User: A glutamate near the end of the target chain pairs with an arginine on my nanobody. The target is the addiction module toxin RelE from Bacteroidota.

Target: MLIKDFKLIHTDFVKKLVNTELYEMRVSVGTNEYRSILFSIDHENIIEATQVVILNGFLKKSTKDYNKQIKKAEKILNNLES

Starting nanobody: QVQLQESGGGLVQAGGSLRLSCTTSGLTSNGYVLSWFRQAPGEEREFVGAILRNNGLTDYADSVKGRFTISRDNAKNTFYLQMNSLKTEDTAVYYCAAIRIRDARPGRFKRYWGQGTQVTVSS

The two are predicted to dock like this:
């Protein structure tokens, strides 16, 4: 998966998750707040990356659900390493 | 250390097909992104496509979607680029590459490259 230029230029929609290697990208579609959890492959700073992995995507419904989705994304990343 | 070697390049007529191979060694897990890049004279190196070694998920540059297919055979430590419907603008040196998805320090973000194989598409 590649994300190169125009998504990373809009940095207000991408933030690093504290105490992780992961990033969150926000996408609004209609009235829904969609989230994608990203991992940068080829640069520490995702804005400069040319290859990223989208680990999972979800609609944010609650803080508890959000935390479950972050844990799921970390499991996906760990499984990709095996 | 991780090593990559391309093979299968050559001269082919427009509309033809060609299959490139990349033999790898030193991959210590399935946690690599395996990629193809290409570089034409006077141009910057351009992403062609990638495959996740672990699960076979692929992604492609728009210029090659529908014409090129990447696959891998982990038992042979090899991944492939099947190029169909070749055009003269596909003429380039093709490089295979590998990068570990999550790397330990100090090797973080290191991309390993092959030496390149020439593909020439004549009209």
């Amino acid at each position: 998966m590649l994300i190169k230029d125009f998504k990373l230029i809009h940095t207000d929609f991408v933030k690093k998750l504290v105490n992780t290697e992961l990033y969150e990208m926000r996408v609004s579609v209609g009235t829904n707040e969609y989230r994608s959890i990203l991992f940068s492959i080829d640069h520490e700073n995702i804005i400069e990356a040319t290859q990223v992995v989208i680990l999972n995507g979800f609609l944010k419904k609650s803080t508890k659900d959000y935390n479950k989705q972050i844990k799921k994304a970390e499991k996906i990343l760990n499984n990709l390493e095996s | 250390q991780v090593q990559l070697q391309e093979s299968g390049g050559g001269l082919v007529q427009a509309g033809g097909s060609l299959r490139l191979s990349c033999t790898t060694s030193g991959l210590t897990s399935n946690g690599y992104v395996l990629s193809w890049f290409r570089q034409a004279p006077g141009e910057e190196r351009e992403f062609v496509g990638a495959i996740l070694r672990n699960n076979g998920l692929t992604d492609y540059a728009d210029s090659v979607k529908g014409r090129f297919t990447i696959s891998r055979d982990n038992a042979k430590n090899t991944f492939y680029l099947q190029m169909n419907s070749l055009k003269t603008e596909d003429t380039a040196v093709y490089y295979c590459a590998a990068i570990r998805i999550r790397d330990a320090r100090p090797g973080r973000f290191k991309r390993y490259w092959g030496q390149g194989t020439q593909v020439t598409v004549s009209s």

Reply: The structures and outcomes here are all model predictions, untested by experiment. Numbering runs sequentially along each chain, not by an antibody scheme, and residues are the binder's unless labelled as the target's.

User: Does Asn30Leu + Leu52Val + Asn54Tyr bind more tightly than the starting design?

Reply: No; predicted binding is far weaker. In CDR2, Leu52 and Asn54 originally pack against target Leu80, and Asn54 hydrogen-bonds to target Asn79's backbone. The variant has no reliable pose, so the cause is unclear.

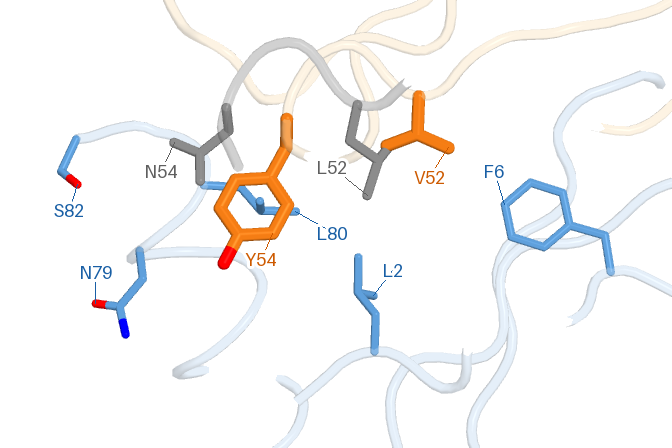
Asn54Tyr and Leu52Val near target Asn79 and Leu80, with old side chains gray, new ones orange and target residues blue. Each close-up shows one of several predicted models, with close polar atoms joined by dashes; the text counts only contacts that most of the models share.

User: True or false: Leu52Trp + Arg102Tyr + Arg108Lys binds less tightly than the parent sequence.

Reply: True, much less tightly in the model, which cannot settle on a complex. Arg102 in CDR3 forms salt bridges with target Glu21 and Glu81, which tyrosine cannot replace, though the other changes may contribute.

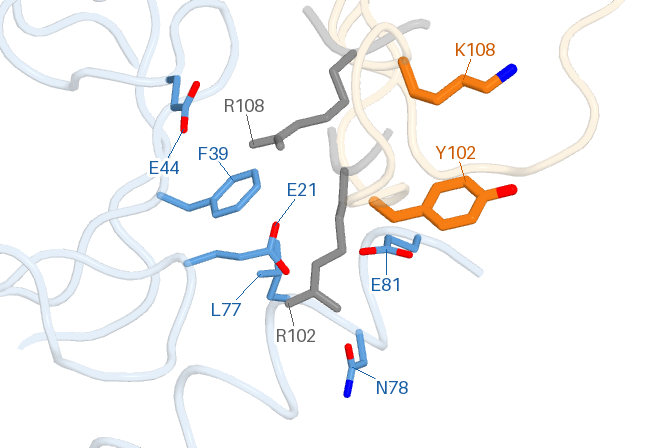
Arg102Tyr and Arg108Lys overlaid on the earlier pose, with target Glu21, Glu44 and Glu81.

User: Is binding impaired by Gly31Arg + Asn54Asp + Asn55Thr?

Reply: Yes, severely, with no dependable pose predicted. Gly31 and Asn55 only graze the target. Aspartate lacks Asn54's hydrogen-bond donor, one possible cause.

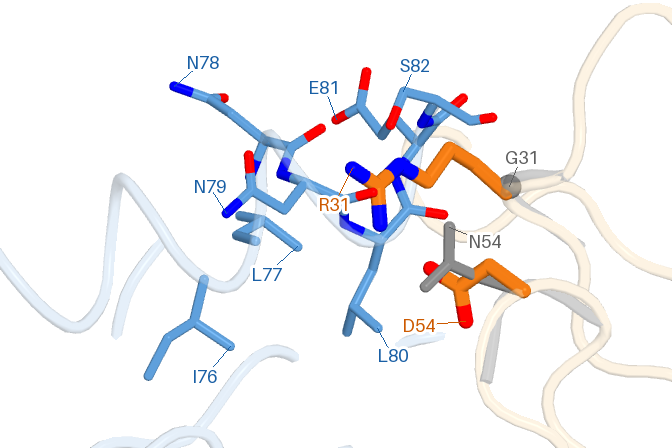
Gly31Arg and Asn54Asp overlaid on the earlier pose, with target Asn79, Leu80 and Glu81.

User: Does Ser29Glu + Gly31Ser + Val33Ala tighten binding?

Reply: No; expected binding is far weaker and the placement uncertain. Ser29 in CDR1 hydrogen-bonds to target Glu81's backbone, so a glutamate there might meet repulsion.

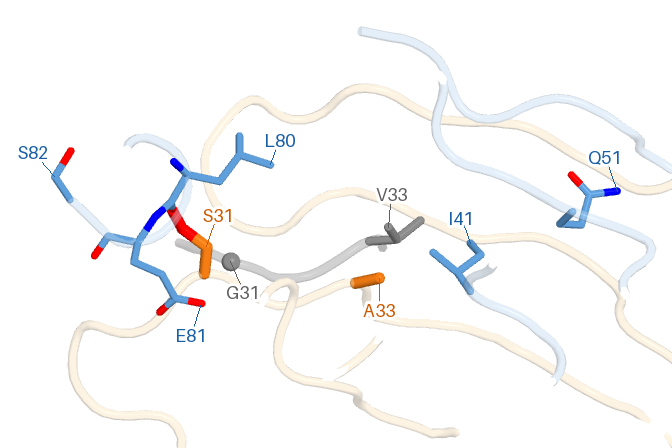
Gly31Ser and Val33Ala near target Ile41, Gln51 and Leu80.

User: True or false: Arg108Asn + Phe109His + Arg111Tyr weakens binding.

Reply: True, greatly, and no convincing complex is predicted. Phe109 lies along the target loop from Ile41 to Glu44, while Arg111 pairs with target Asp42 and hydrogen-bonds to target Gln51. Removing positive charge beside this acidic loop plausibly hurts.

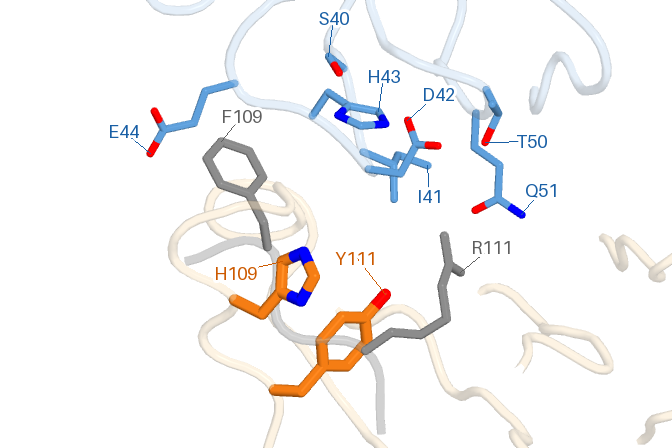
Phe109His and Arg111Tyr near target Asp42, Glu44 and Gln51.

User: Is binding impaired by Ser29Asp + Ser35Lys + Asp59Leu?

Reply: Yes, heavily; the prediction finds no trustworthy pose. An acid again approaches target Glu81, and a long lysine replaces Ser35, which hydrogen-bonds to target Gln51. Their effects cannot be separated.

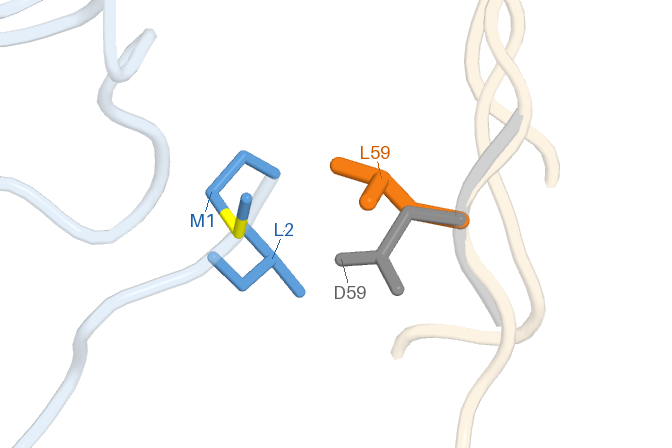
Asp59Leu overlaid on the earlier pose, with target Met1 and Leu2.

User: Does Ser35Leu + Ile99Val + Phe109Leu bind more tightly?

Reply: No; computed binding is far weaker and the pose unresolved. Leucine cannot keep Ser35's hydrogen bond, and the other changes shrink side chains that cover target Ile41 and Asp42.

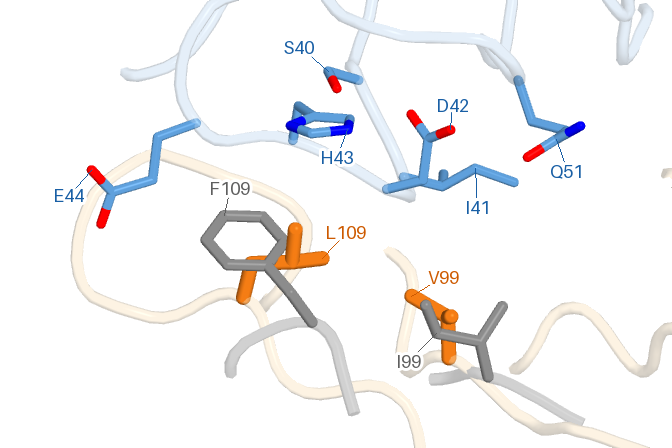
Phe109Leu and Ile99Val near target Ile41 and Asp42.

User: True or false: Phe109Lys alone weakens binding.

Reply: True, sharply, in a prediction that leaves the binder's position uncertain. Lysine might seem suited to target Asp42 and Glu44, but its charge apparently cannot substitute for the ring's packing in this parent sequence.

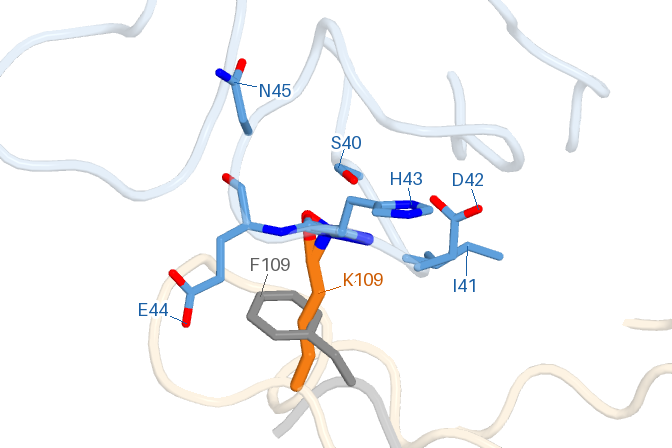
Phe109Lys near target Asp42, His43 and Glu44.

User: Is binding impaired by Pro106Arg?

Reply: Not at all; predicted binding is enhanced. Neither residue steadily contacts the target, but CDR3 rearranges. Ala104 gains packing on target Phe39 and Ile41, while Arg102 leaves target Glu21 and Phe39, where Arg105 now sits. Removing the rigid proline may permit this. Pro106Arg joins the parent sequence.

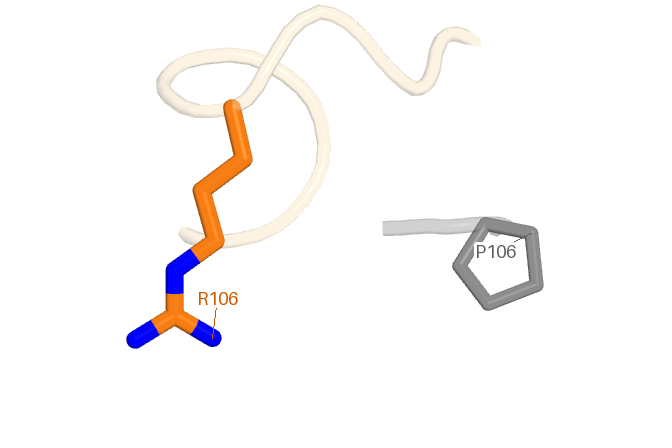
Pro106Arg, with the old binder overlaid on the new pose and no target residue close enough to draw.

User: Does Ser35Asn + Asn54Lys + Asp103Arg bind more tightly than this parent sequence?

Reply: No, predicted binding is essentially unchanged. Asn35 keeps the bond to target Gln51, and Lys54 reaches target Ser82. Unlike the aspartate, Arg103 engages the target, packing on its Phe39 and Leu77 and pairing with its Glu81. Lost packing, including Leu52 on target Leu80, may offset these gains. The parent sequence stands.

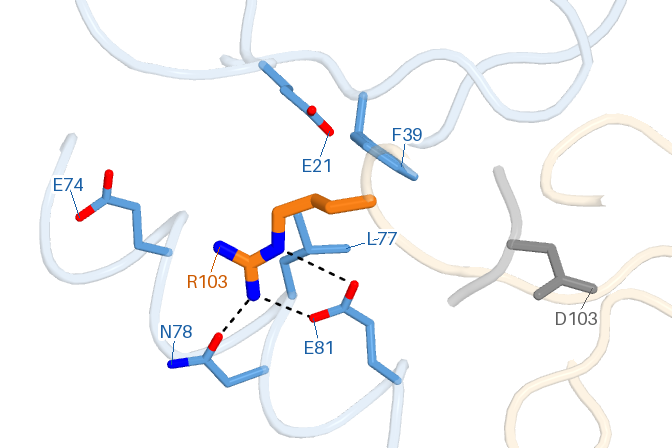
Asp103Arg near target Phe39, Leu77 and Glu81, with the old binder overlaid on the new pose.

User: True or false: Leu52Ile weakens binding.

Reply: False; modelled binding is roughly equal. The side chain trades target Ile3 and Leu80 for target Met1, apparently an even hydrophobic exchange. It is not kept.

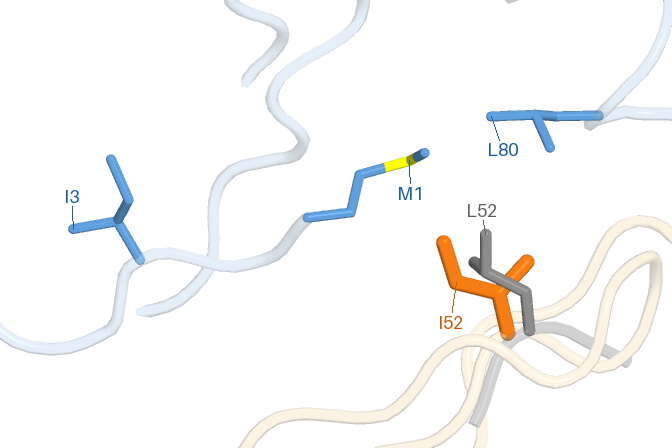
Leu52Ile near target Met1, Ile3 and Leu80.

User: Is binding impaired by Arg102Thr?

Reply: Yes, it is predicted to be impaired. Short, neutral threonine only brushes target Glu81, and losing the arginine's salt bridge there probably explains the cost in this parent sequence.

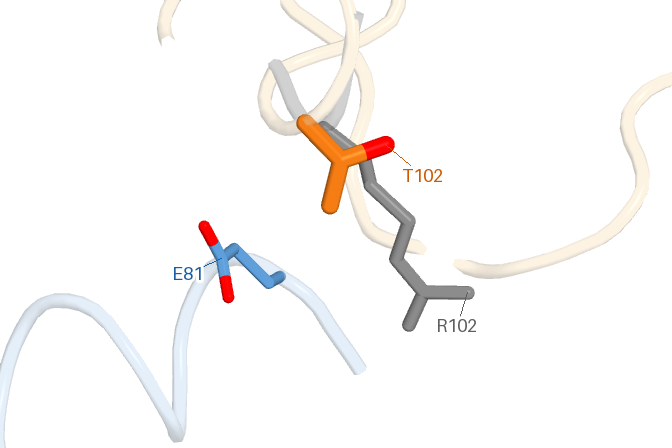
Arg102Thr beside target Glu81.

User: Does Val33Met + Asp59Met + Arg105Tyr tighten binding?

Reply: No; predicted binding is far weaker. The pose shifts, and although Met33 adds packing on target Ile3, Ser35 loses target Gln51. Tyr105 still covers target Phe39 and Leu77 but lacks the arginine's salt bridges to target Glu21 and Glu81, suggesting this patch needs charge too.

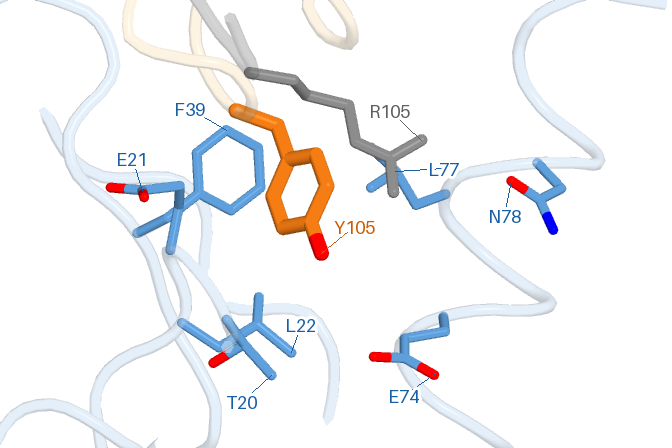
Arg105Tyr near target Glu21, Phe39 and Leu77.

User: True or false: Phe109Trp weakens binding.

Reply: True, by a large predicted margin. Tryptophan touches the same target loop residues as phenylalanine, so the contacts do not explain it.

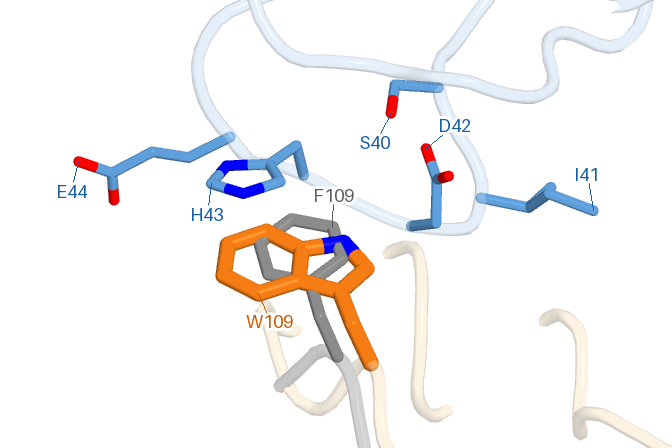
Phe109Trp along target Ile41 to Glu44.

User: Is binding impaired by Val33Tyr + Ser35Tyr + Phe109Tyr?

Reply: Yes, computed binding is impaired. Tyr33 extends to target Ile3 and Gln51, and Tyr109 adds a hydrogen bond to target Glu44's backbone. However, position 35 and Arg111 both lose their bonds to target Gln51, perhaps through crowding.

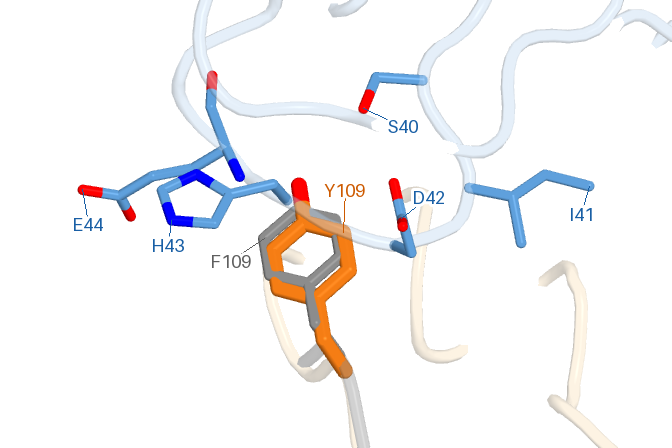
Phe109Tyr along target Ile41 to Glu44.

User: Does Asn54Lys + Arg102Thr + Asp103Arg bind more tightly?

Reply: Yes, it is predicted to bind more tightly. Lys54 hydrogen-bonds to target Asn79 and Ser82. Arg103 packs on target Glu21, Phe39 and Leu77, hydrogen-bonds to target Asn78 and supplies the salt bridge to target Glu81 that Thr102 gives up.

That may be why threonine, costly alone, is acceptable here. The earlier step with Lys54 and Arg103 kept Arg102 and only broke even, so the neighboring arginines may compete, although Ser35Asn clouds that comparison. All three changes enter the parent sequence.

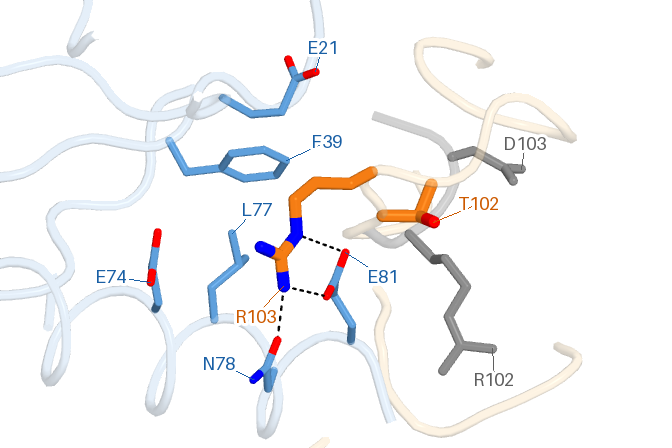
Asp103Arg and Arg102Thr near target Phe39, Asn78 and Glu81, with the old binder overlaid on the new pose.

User: True or false: Ser35Asn + Leu52Ile + Phe109Gln binds less tightly than the updated parent sequence.

Reply: False; it is predicted to bind more tightly. Asn35 only skims target Gln51, and Ile52 keeps target Ile3 while releasing target Met1. Gln109 gives up the ring's broad packing but forms a backbone-to-backbone hydrogen bond with target Asp42, while Arg105 gains bonds to target Ser40. CDR3 seems to settle differently against this loop, though no single change can take the credit. All are carried forward.

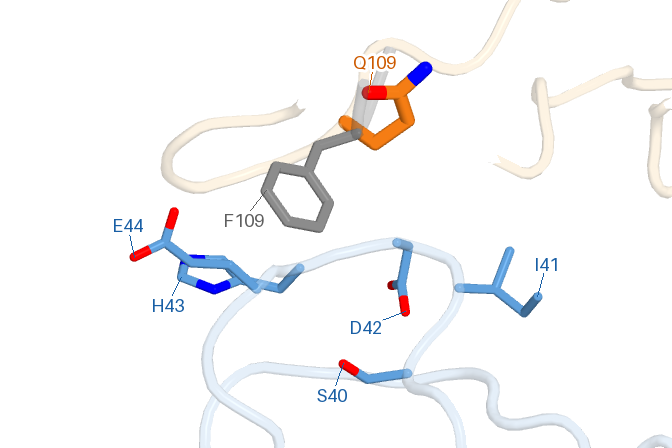
Phe109Gln near target Ser40, Ile41 and Asp42.

User: Which design is best overall?

Reply: The one carrying Ser35Asn + Leu52Ile + Asn54Lys + Arg102Thr + Asp103Arg + Pro106Arg + Phe109Gln. Its modelled interface is confident, and its predicted binding far exceeds the starting design's.

Final nanobody: QVQLQESGGGLVQAGGSLRLSCTTSGLTSNGYVLNWFRQAPGEEREFVGAIIRKNGLTDYADSVKGRFTISRDNAKNTFYLQMNSLKTEDTAVYYCAAIRITRARRGRQKRYWGQGTQVTVSS

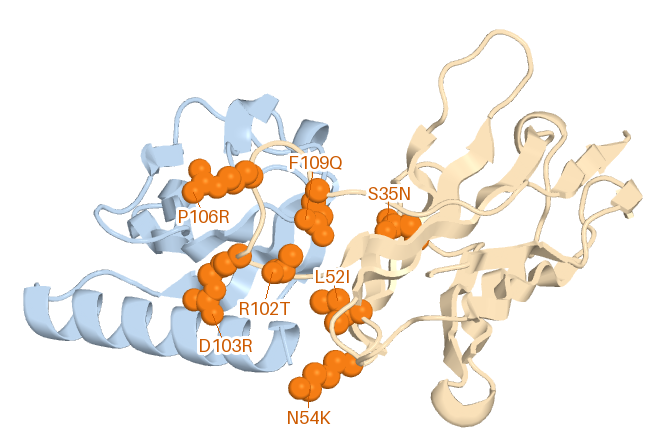
The final complex, with the target pale blue, the binder pale orange and changed side chains as orange spheres.

User: What does this target want from a binder?

Reply: The predictions favor an arginine-rich CDR3. Arg103 combines packing on target Phe39 and Leu77 with a charge for target Glu81. Arg108 and Arg111 pair with target Asp42, while Arg105 and the backbones of Gly107 and Gln109 hydrogen-bond along the target stretch from Ser40 to Glu44. Arginine is also favored over proline at 106, probably indirectly.

Around these, the models favor aliphatic side chains: Val33, Ile52, Ile99 and Ile101 cover target Ile3, Ile41 and Leu80. Lys54 provides a long hydrogen-bond donor for target Asn79 and Ser82.

The predictions disfavor lysine or tryptophan at 109, and removing Arg102 without another arginine to take over. Acids at 29, large residues at 35 and tyrosine replacing interface arginines also look risky, though they appear only alongside other changes.